A minibinder against bacterial holo-[acyl-carrier-protein] synthase

The target was bacterial holo-[acyl-carrier-protein] synthase.

Target sequence: MIQGIGVDIVDIARMQQRIDAASGFRELVFSPAEITYCESKANKYESYAARFAAKEAFLKAVGIGIDFSIDLNQIEITNNKAGKPYFVYTKQVEALLLTHIGFVPDAQVSLSHSREQAIAFVLFNKN

Starting binder sequence: NEAEKELRKILILLEYWAEDPAADVEELERGIRYARNFVKAAGLDERRYEDEFRRLRRAVRRKQ

Backbone model:
Amino acid sequence: MIQGIGVDIVDIARMQQRIDAASGFRELVFSPAEITYCESKANKYESYAARFAAKEAFLKAVGIGIDFSIDLNQIEITNNKAGKPYFVYTKQVEALLLTHIGFVPDAQVSLSHSREQAIAFVLFNKN
Amino acid sequence: NEAEKELRKILILLEYWAEDPAADVEELERGIRYARNFVKAAGLDERRYEDEFRRLRRAVRRKQ
């Protein structure tokens, strides 16, 4: 039985620089739903940084390094009514996860931040 | 044209990770090799991207 843990820290100012450069980074990394959500927030770069950290922490937890076969914008972080973050995957991502690790993980995520950095913590069990 | 779009996506991510102080150097080097192989396999002009690859390799050396 595989259990994984991942953590990632993202500098909010670096995220701001990448989003503001308008190089295509935002659309490459974030889903349309994530962009809509983040753009609605007063602290939008904090929300972007936290979501990027969540995606990176997820990949670390499952043991997948830099891998261009997995599209980051298809690993979506969303919030329930209580504001709790959770992962939503496309079927395409689910299929790639089955190929890489043999199952679709049941992952939990927690997000936090300071003024300068966002952090994400991801834990998963085999379901 | 589609190959150039895909390469641009790869380079955007590599540039982000190359400037990330916490990035794993061996993974970043593997990603750079992937991008160079993509240029060759797609039939793109390698000379058009050499400045970008030079910048990426320089960023990797700064981490070592």

All structures and all gains or losses in binding were computed predictions, and none was checked by experiment.

1. L13Q+L14V, in the binder's first helix, made the modelled interface deteriorate, and the starting design remained the baseline. Both leucines had rested on target F68, with L13 also reaching target L28. Q13 only grazed the target, and V14 made no lasting contact. The binder shifted: its K9 and Y16 found new polar partners, but Y16 lost its side-chain hydrogen bond to target R14 and its packing against R14 and F25. A polar amide and a shorter side chain probably covered this nonpolar patch less well.

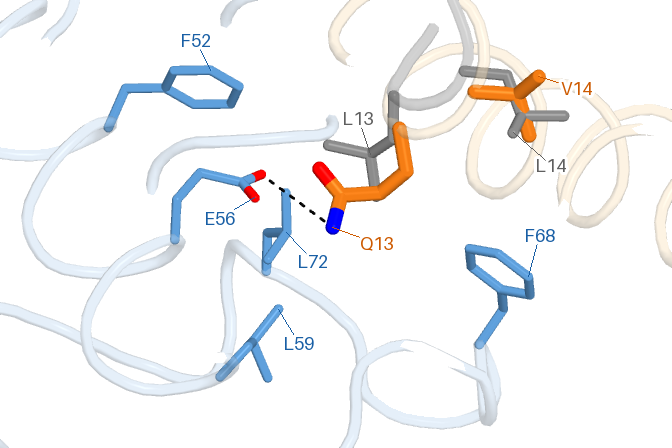
L13Q+L14V near target F52, E56, L59, F68 and L72, with the old binder laid onto the new pose, old side chains in gray, new ones in orange and target residues in blue. Dashes in these pictures mark polar contacts in a single prediction; the description keeps to bonds found in a majority of the models.

2. With E19L+E27W the modelled interface deteriorated, and the pair was dropped. Binder E19 had skirted target R14 and R18, whereas L19 made a backbone hydrogen bond to R14. In the second helix, W27 kept the glutamate's contact with target I66 and added G65. These gains did not explain the result, although removing an acid near two arginines may have carried a cost.

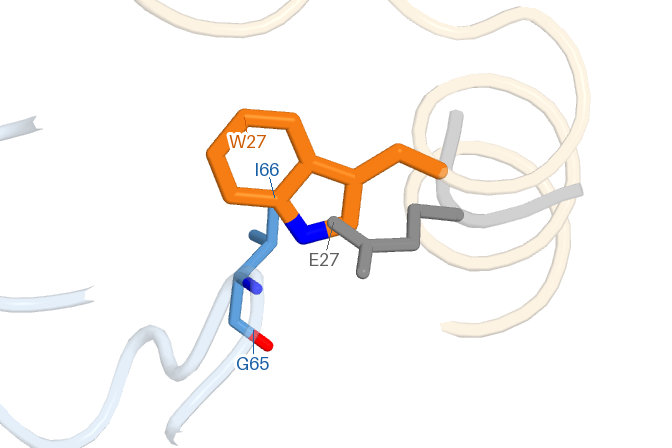
E27W beside target G65 and I66.

3. I12L+W17I caused the modelled interface to deteriorate and was not kept. Binder L12 still lay against target F25 and L28, and spread to S23 and G24. I17 retained target I66 but gave up the tryptophan's hydrogen bond to E56 and its contact with F68. Nearby, binder L13 changed partners and Y16 lost its side-chain hydrogen bond to target R14. The missing ring and donor at position 17 were a plausible cause, though neither mutation was tested alone.

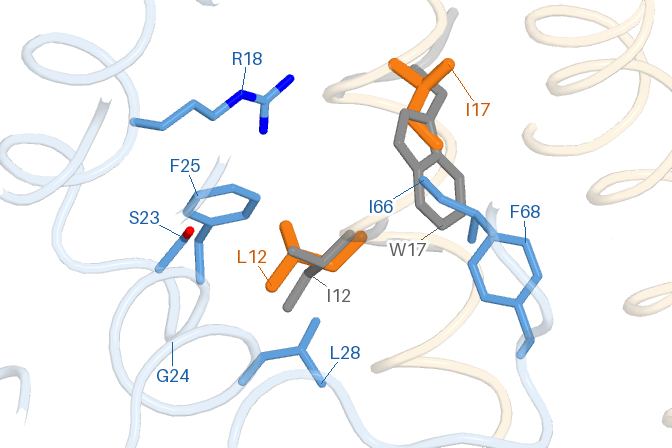
I12L+W17I among target R18, S23, G24, F25, L28, I66 and F68.

4. Y16W+W17Y improved the modelled interface and became the baseline. Binder W16 gave up the tyrosine's side-chain hydrogen bond to target R14, but kept the backbone bond and the packing against R14, R18, F25 and F52, while extending to V10 and M15. Binder Y17 preserved the hydrogen bond to target E56 and the contact with I66, and leaned on E56 in place of F68. The larger indole probably filled the site around position 16 more fully, while tyrosine still supplied a donor to the carboxylate.

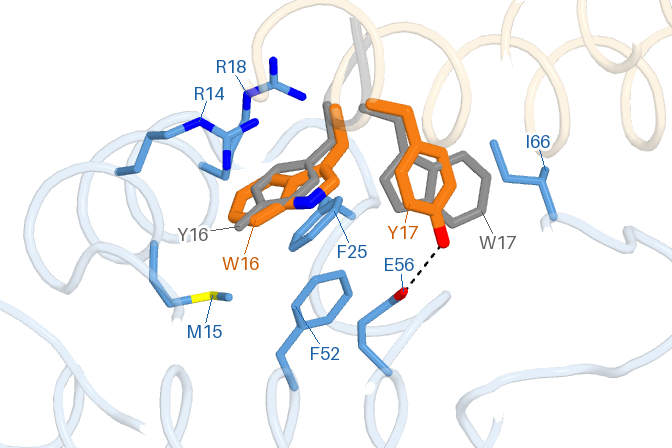
Y16W+W17Y with target R14, M15, R18, F25, F52, E56 and I66.

5. Under I12V+L13M+D20N+E27Y the modelled interface deteriorated sharply, so the baseline stood. Binder V12 and N20 had much the same contacts as their predecessors. M13, however, left target L28 and F68 for F52 and L72. Binder Y27 touched target G65 but lost the packing and backbone hydrogen bond that E27 made with target I66 in this baseline. Binder K9 gained a salt bridge to target D71, while E15 lost its backbone bond to target R18. Poorer coverage of I66 and F68 may have contributed.

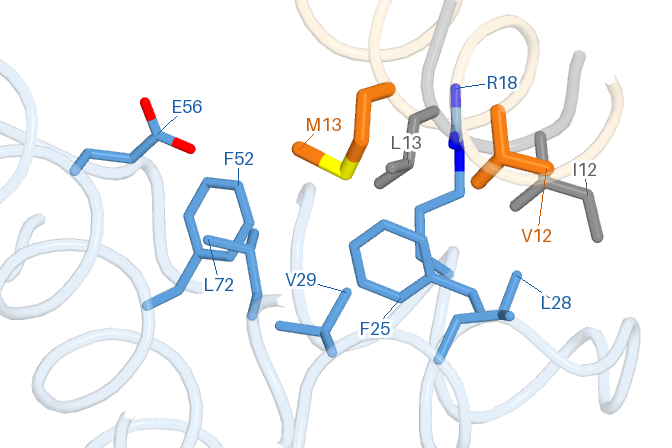
I12V+L13M amid target R18, F25, L28, V29, F52, E56 and L72.

6. E15L+E27R brought a large deterioration of the modelled interface and was discarded. In the baseline, binder E15 made a backbone hydrogen bond to target R18, and E27 lay against target G65 and I66. The variant could not be placed reliably, so its contacts were unknown. The binder's more positive charge may have been unfavorable near target R18 and K60.

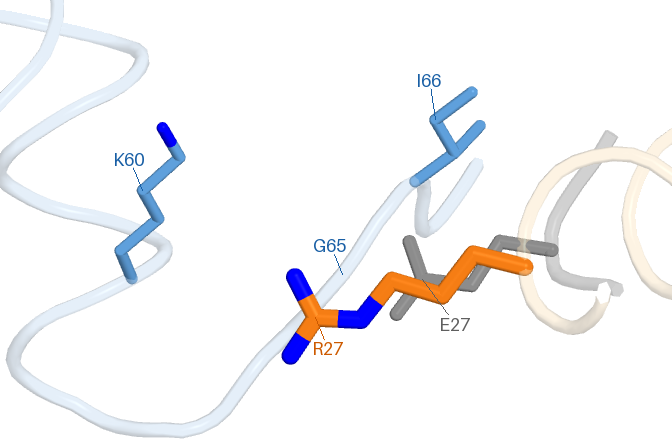
E27R in the vicinity of target K60, G65 and I66.

7. After Y17F+E27D the modelled interface deteriorated, leaving the baseline in place. Binder F17 still sat against target E56 and I66, but had no hydroxyl to donate to the carboxylate. The shorter D27 kept its packing on target I66, yet lost G65 and the hydrogen bond to the I66 backbone. Each mutation thus removed a polar interaction while sparing some packing, and either could have been responsible.

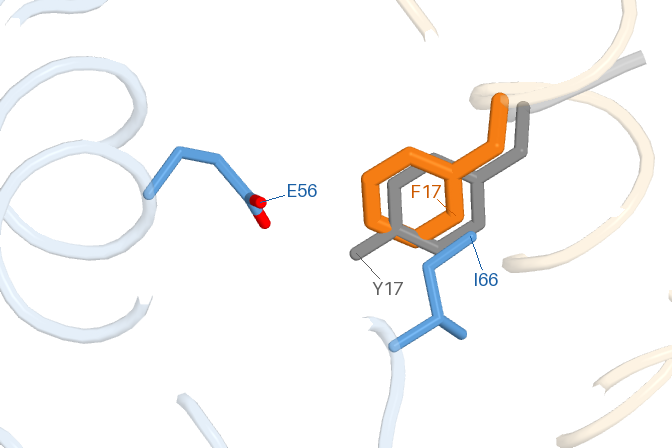
Y17F next to target E56 and I66.

8. E19R+E27R led the modelled interface to deteriorate and was set aside. Binder E19 had formed a salt bridge with target R18, and R19 put a positive charge beside that arginine instead. Binder R27 gained a salt bridge to target E56, but it also came close to K60 and lost the hydrogen bond to the I66 backbone. Repulsion between like charges probably helped to outweigh the new ion pair.

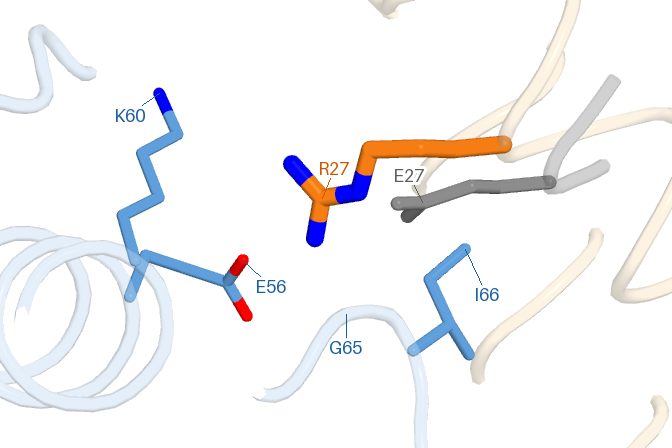
E27R with target E56, K60, G65 and I66.

9. The next round tried I10W+W16Y; the modelled interface deteriorated and the baseline was retained. Binder W10 met target F68 as isoleucine had, finding no new partner for its bulk. Y16 recovered its side-chain hydrogen bond to target R14 but no longer reached V10 or M15. A new salt bridge from binder K9 to target D71 did not make up the difference. Together with round 4, this suggested that broad packing at position 16 was worth more than the hydroxyl, although both comparisons included a second mutation.

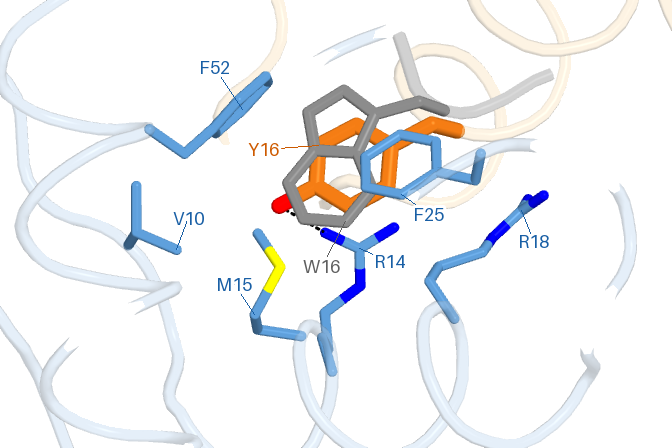
W16Y surrounded by target V10, R14, M15, R18, F25 and F52.

10. With L13Y+E15I the modelled interface deteriorated markedly, and neither mutation was kept. Binder Y13 left target L28, lay against I66, F68 and L72, and hydrogen-bonded to E56. At the same time, binder Y17 lost both its bond to E56 and its packing there. I15 lacked the earlier backbone bond to target R18, and binder D20 and R55 came near like charges on target D8 and R18, respectively. The new tyrosine appeared to compete with Y17 for the same acceptor.

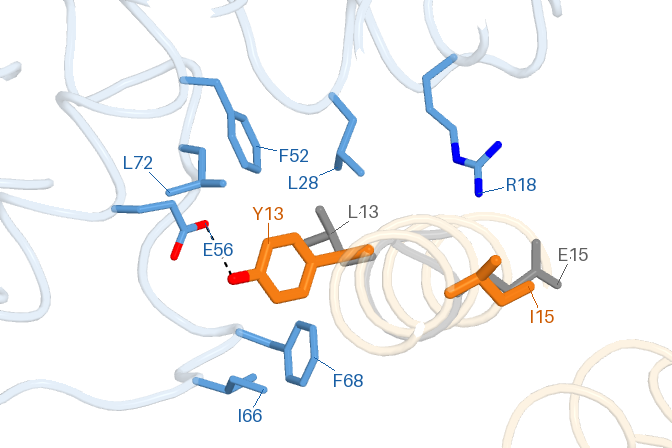
L13Y+E15I near target R18, L28, F52, E56, I66, F68 and L72.

11. D24P+G31A improved the modelled interface, and both mutations were carried forward. In the binder's second helix, G31 had scarcely reached target F68, whereas the methyl group of A31 settled against both I66 and F68. Binder position 24, in a loop, had no stable contact before or after. Alanine may have filled a small gap and steadied the helix, and proline may have stiffened the loop, but their shares could not be separated.

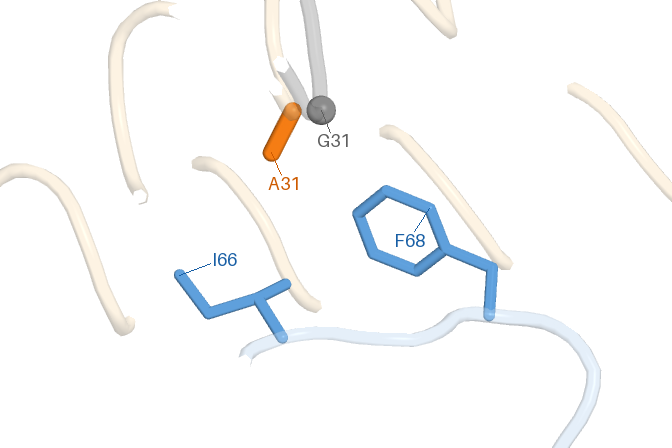
G31A facing target I66 and F68.

12. R30A+E50A left the modelled interface essentially unchanged, and the baseline was not replaced. Binder R30 had hydrogen-bonded to the backbone of target I66, and alanine lost that contact. Position 50, in the binder's third helix, did not engage the target in either form. The arginine's bond therefore seemed dispensable, as can happen when water offers an equally good partner.

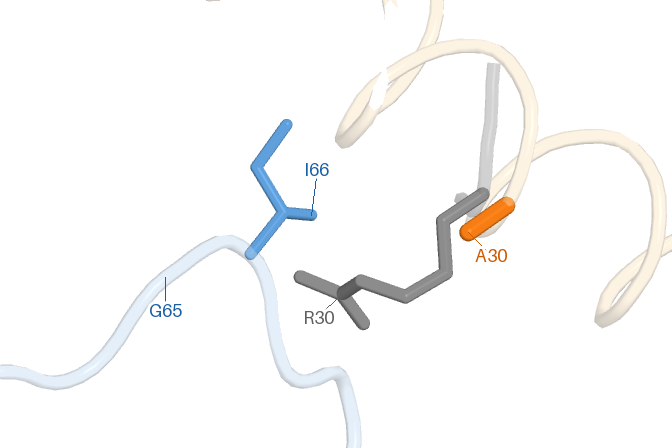
R30A alongside target G65 and I66.

13. With E52S+L56F+R57E the modelled interface improved, giving a new baseline. All three positions lay in the binder's third helix, and none made a persistent contact with the target before or after mutation. The contacts thus offered no explanation. An indirect effect on the binder's own packing or charge distribution was possible.

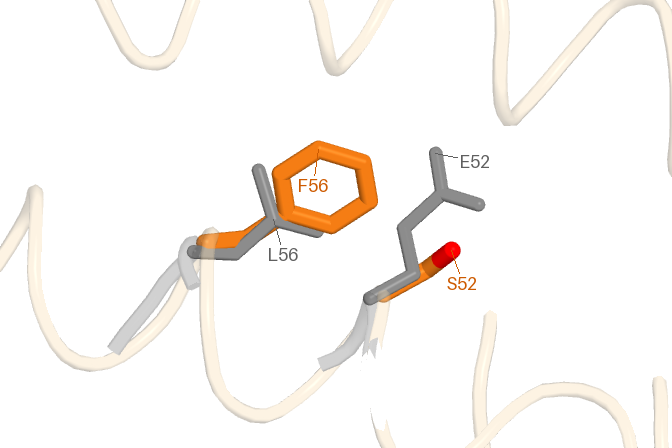
E52S+L56F on the binder, with no target residue near enough to be drawn.

14. E6F+A18V+A22T+A35G improved the modelled interface and was adopted whole. Binder E6 had only brushed target F68, while F6 packed against F68 and S69. In the binder's loop, T22 made a new hydrogen bond to target D8; V18 and G35 had no regular target partners. Binder K9 gained hydrogen bonds to the backbone of target F68 and I70 and a salt bridge to D71, although binder L13 and E27 lost their packing on target L28 and I66, respectively. New contacts at both ends of the first helix probably accounted for the gain.

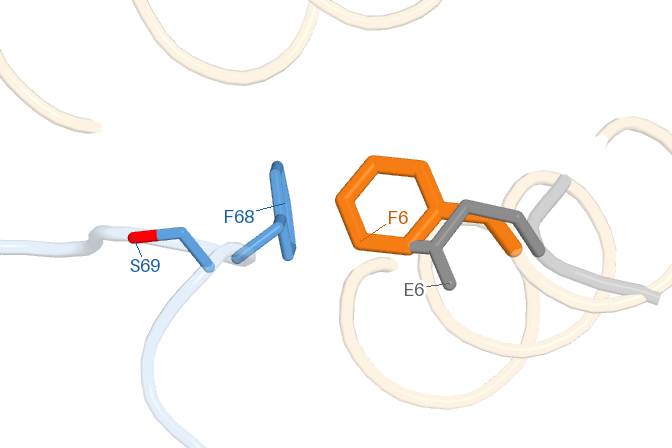
E6F beside target F68 and S69.

15. L14I+E15K+E27R+Y34F made the modelled interface deteriorate steeply and was rejected. Binder I14 drew back from target F68, and K15 set a positive charge against target R18. R27 again paired with target E56, while F34 kept target F68 and added D67. Binder L13 regained target L28, but R8 and K9 lost their hydrogen bonds to the target backbone. Those losses, charge repulsion and the change at position 14 could all have contributed.

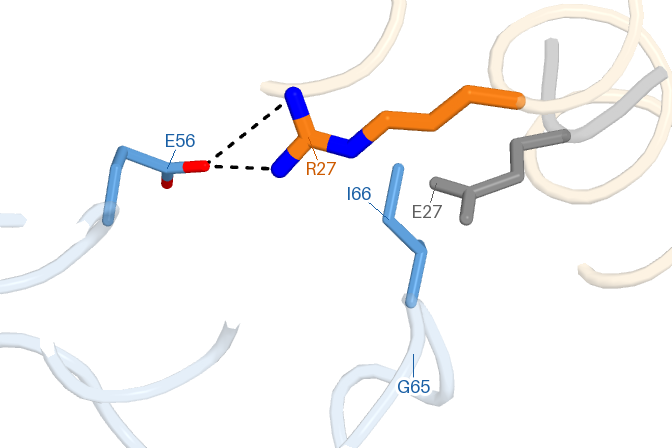
E27R near target E56, G65 and I66.

16. With R8K+L14I the modelled interface deteriorated greatly, and the baseline held. Binder R8 had donated a hydrogen bond to the backbone of target S23, which the shorter lysine hardly reached. I14 still packed against target F68, unlike in the previous round, so loss of that contact could not explain both results. The two variants did share the missing S23 bond and a β-branched residue at position 14, which suits a helix less well than leucine. Either might have mattered.

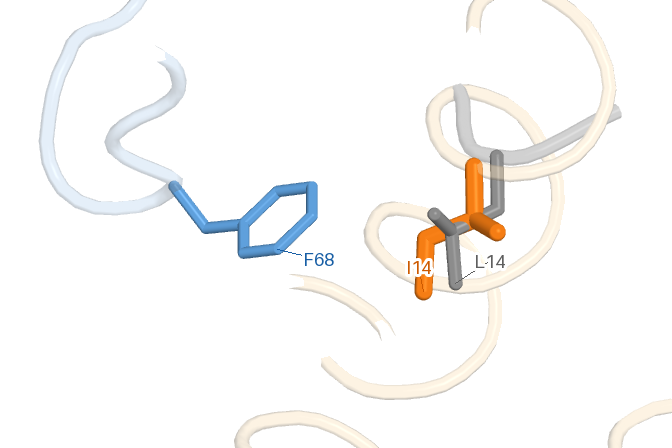
L14I next to target F68.

17. L13M+E19R+T22D+E27D produced a severe deterioration of the modelled interface and was not carried forward. In the baseline, binder L13 lay against target F25 and F68, T22 bonded to target D8, and E19 and E27 made only glancing contacts. No dependable pose emerged for the variant, so any explanation was tentative. Binder D22 could have been repelled by target D8, and R19 by target R14; methionine at position 13 had also accompanied the large loss in round 5.

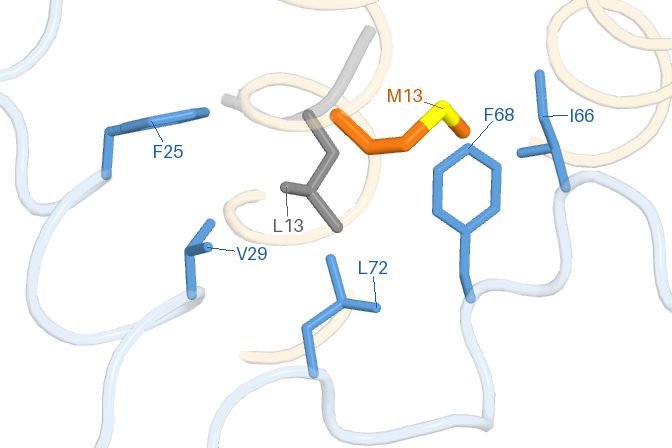
L13M, with the variant laid onto the earlier design's pose, among target F25, V29, I66, F68 and L72.

18. Following E15W+Y17M+T22P the modelled interface deteriorated substantially, and the baseline was kept. Binder W15 gained packing and a backbone hydrogen bond with target R18. M17 touched target I66 and F68 but lost the hydrogen bond to E56, and P22 lost the one to target D8. Binder E27 replaced R30 in bonding to the backbone of target I66, and I12 lost its backbone bond to target R18. Removing the hydroxyls that served two target carboxylates probably cost more than the new packing returned.

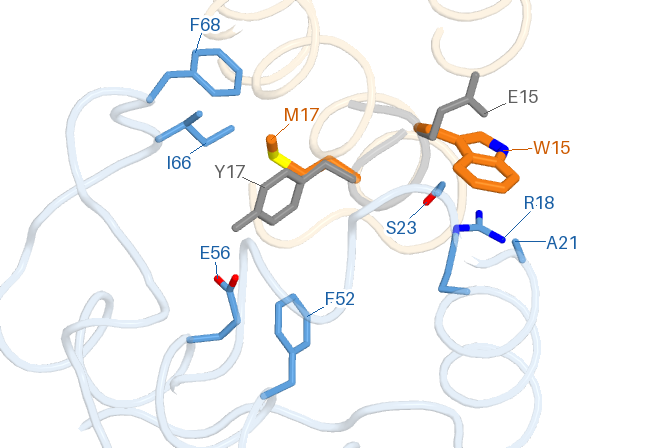
E15W+Y17M with target R18, A21, S23, F52, E56, I66 and F68.

The best design was the baseline set in round 14, whose modelled interface was confidently predicted and greatly improved over the start. It carried E6F+Y16W+W17Y+A18V+A22T+D24P+G31A+A35G+E52S+L56F+R57E.

Final binder sequence: NEAEKFLRKILILLEWYVEDPTAPVEELERAIRYGRNFVKAAGLDERRYEDSFRRFERAVRRKQ

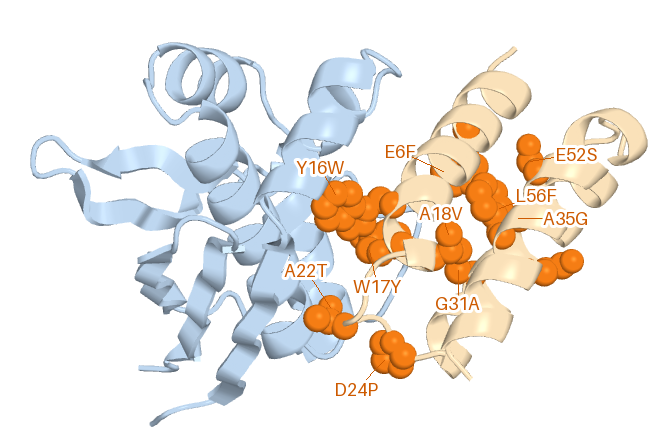
The whole final complex, with the target in pale blue, the binder in pale orange and side chains that differ from the start as orange spheres.

The predictions favored an interface carried by the binder's first helix and supported by its second. Target F68 was surrounded by nonpolar and aromatic side chains from binder F6, I10, L13, L14, A31 and Y34, while binder I12 covered target F25 and L28. The preferred designs had tryptophan at position 16, reaching target V10 and M15, and tyrosine at 17, combining a ring with a donor for target E56. Polar contacts completed the site: binder T22 with target D8, binder R8 with the backbone of target S23, and binder K9 with target D71 and the nearby backbone. The hydrogen bond from binder R30 appeared optional.

The predictions disfavored variants that replaced binder L13 or L14, shortened R8, removed the donors at 17 or 22, or placed positive charge at 15 or 19 near target R14 and R18. Every variant that replaced binder E27 also fared worse, even when it gained a salt bridge. Because mutations always came in groups, these preferences applied most securely to the combinations tried.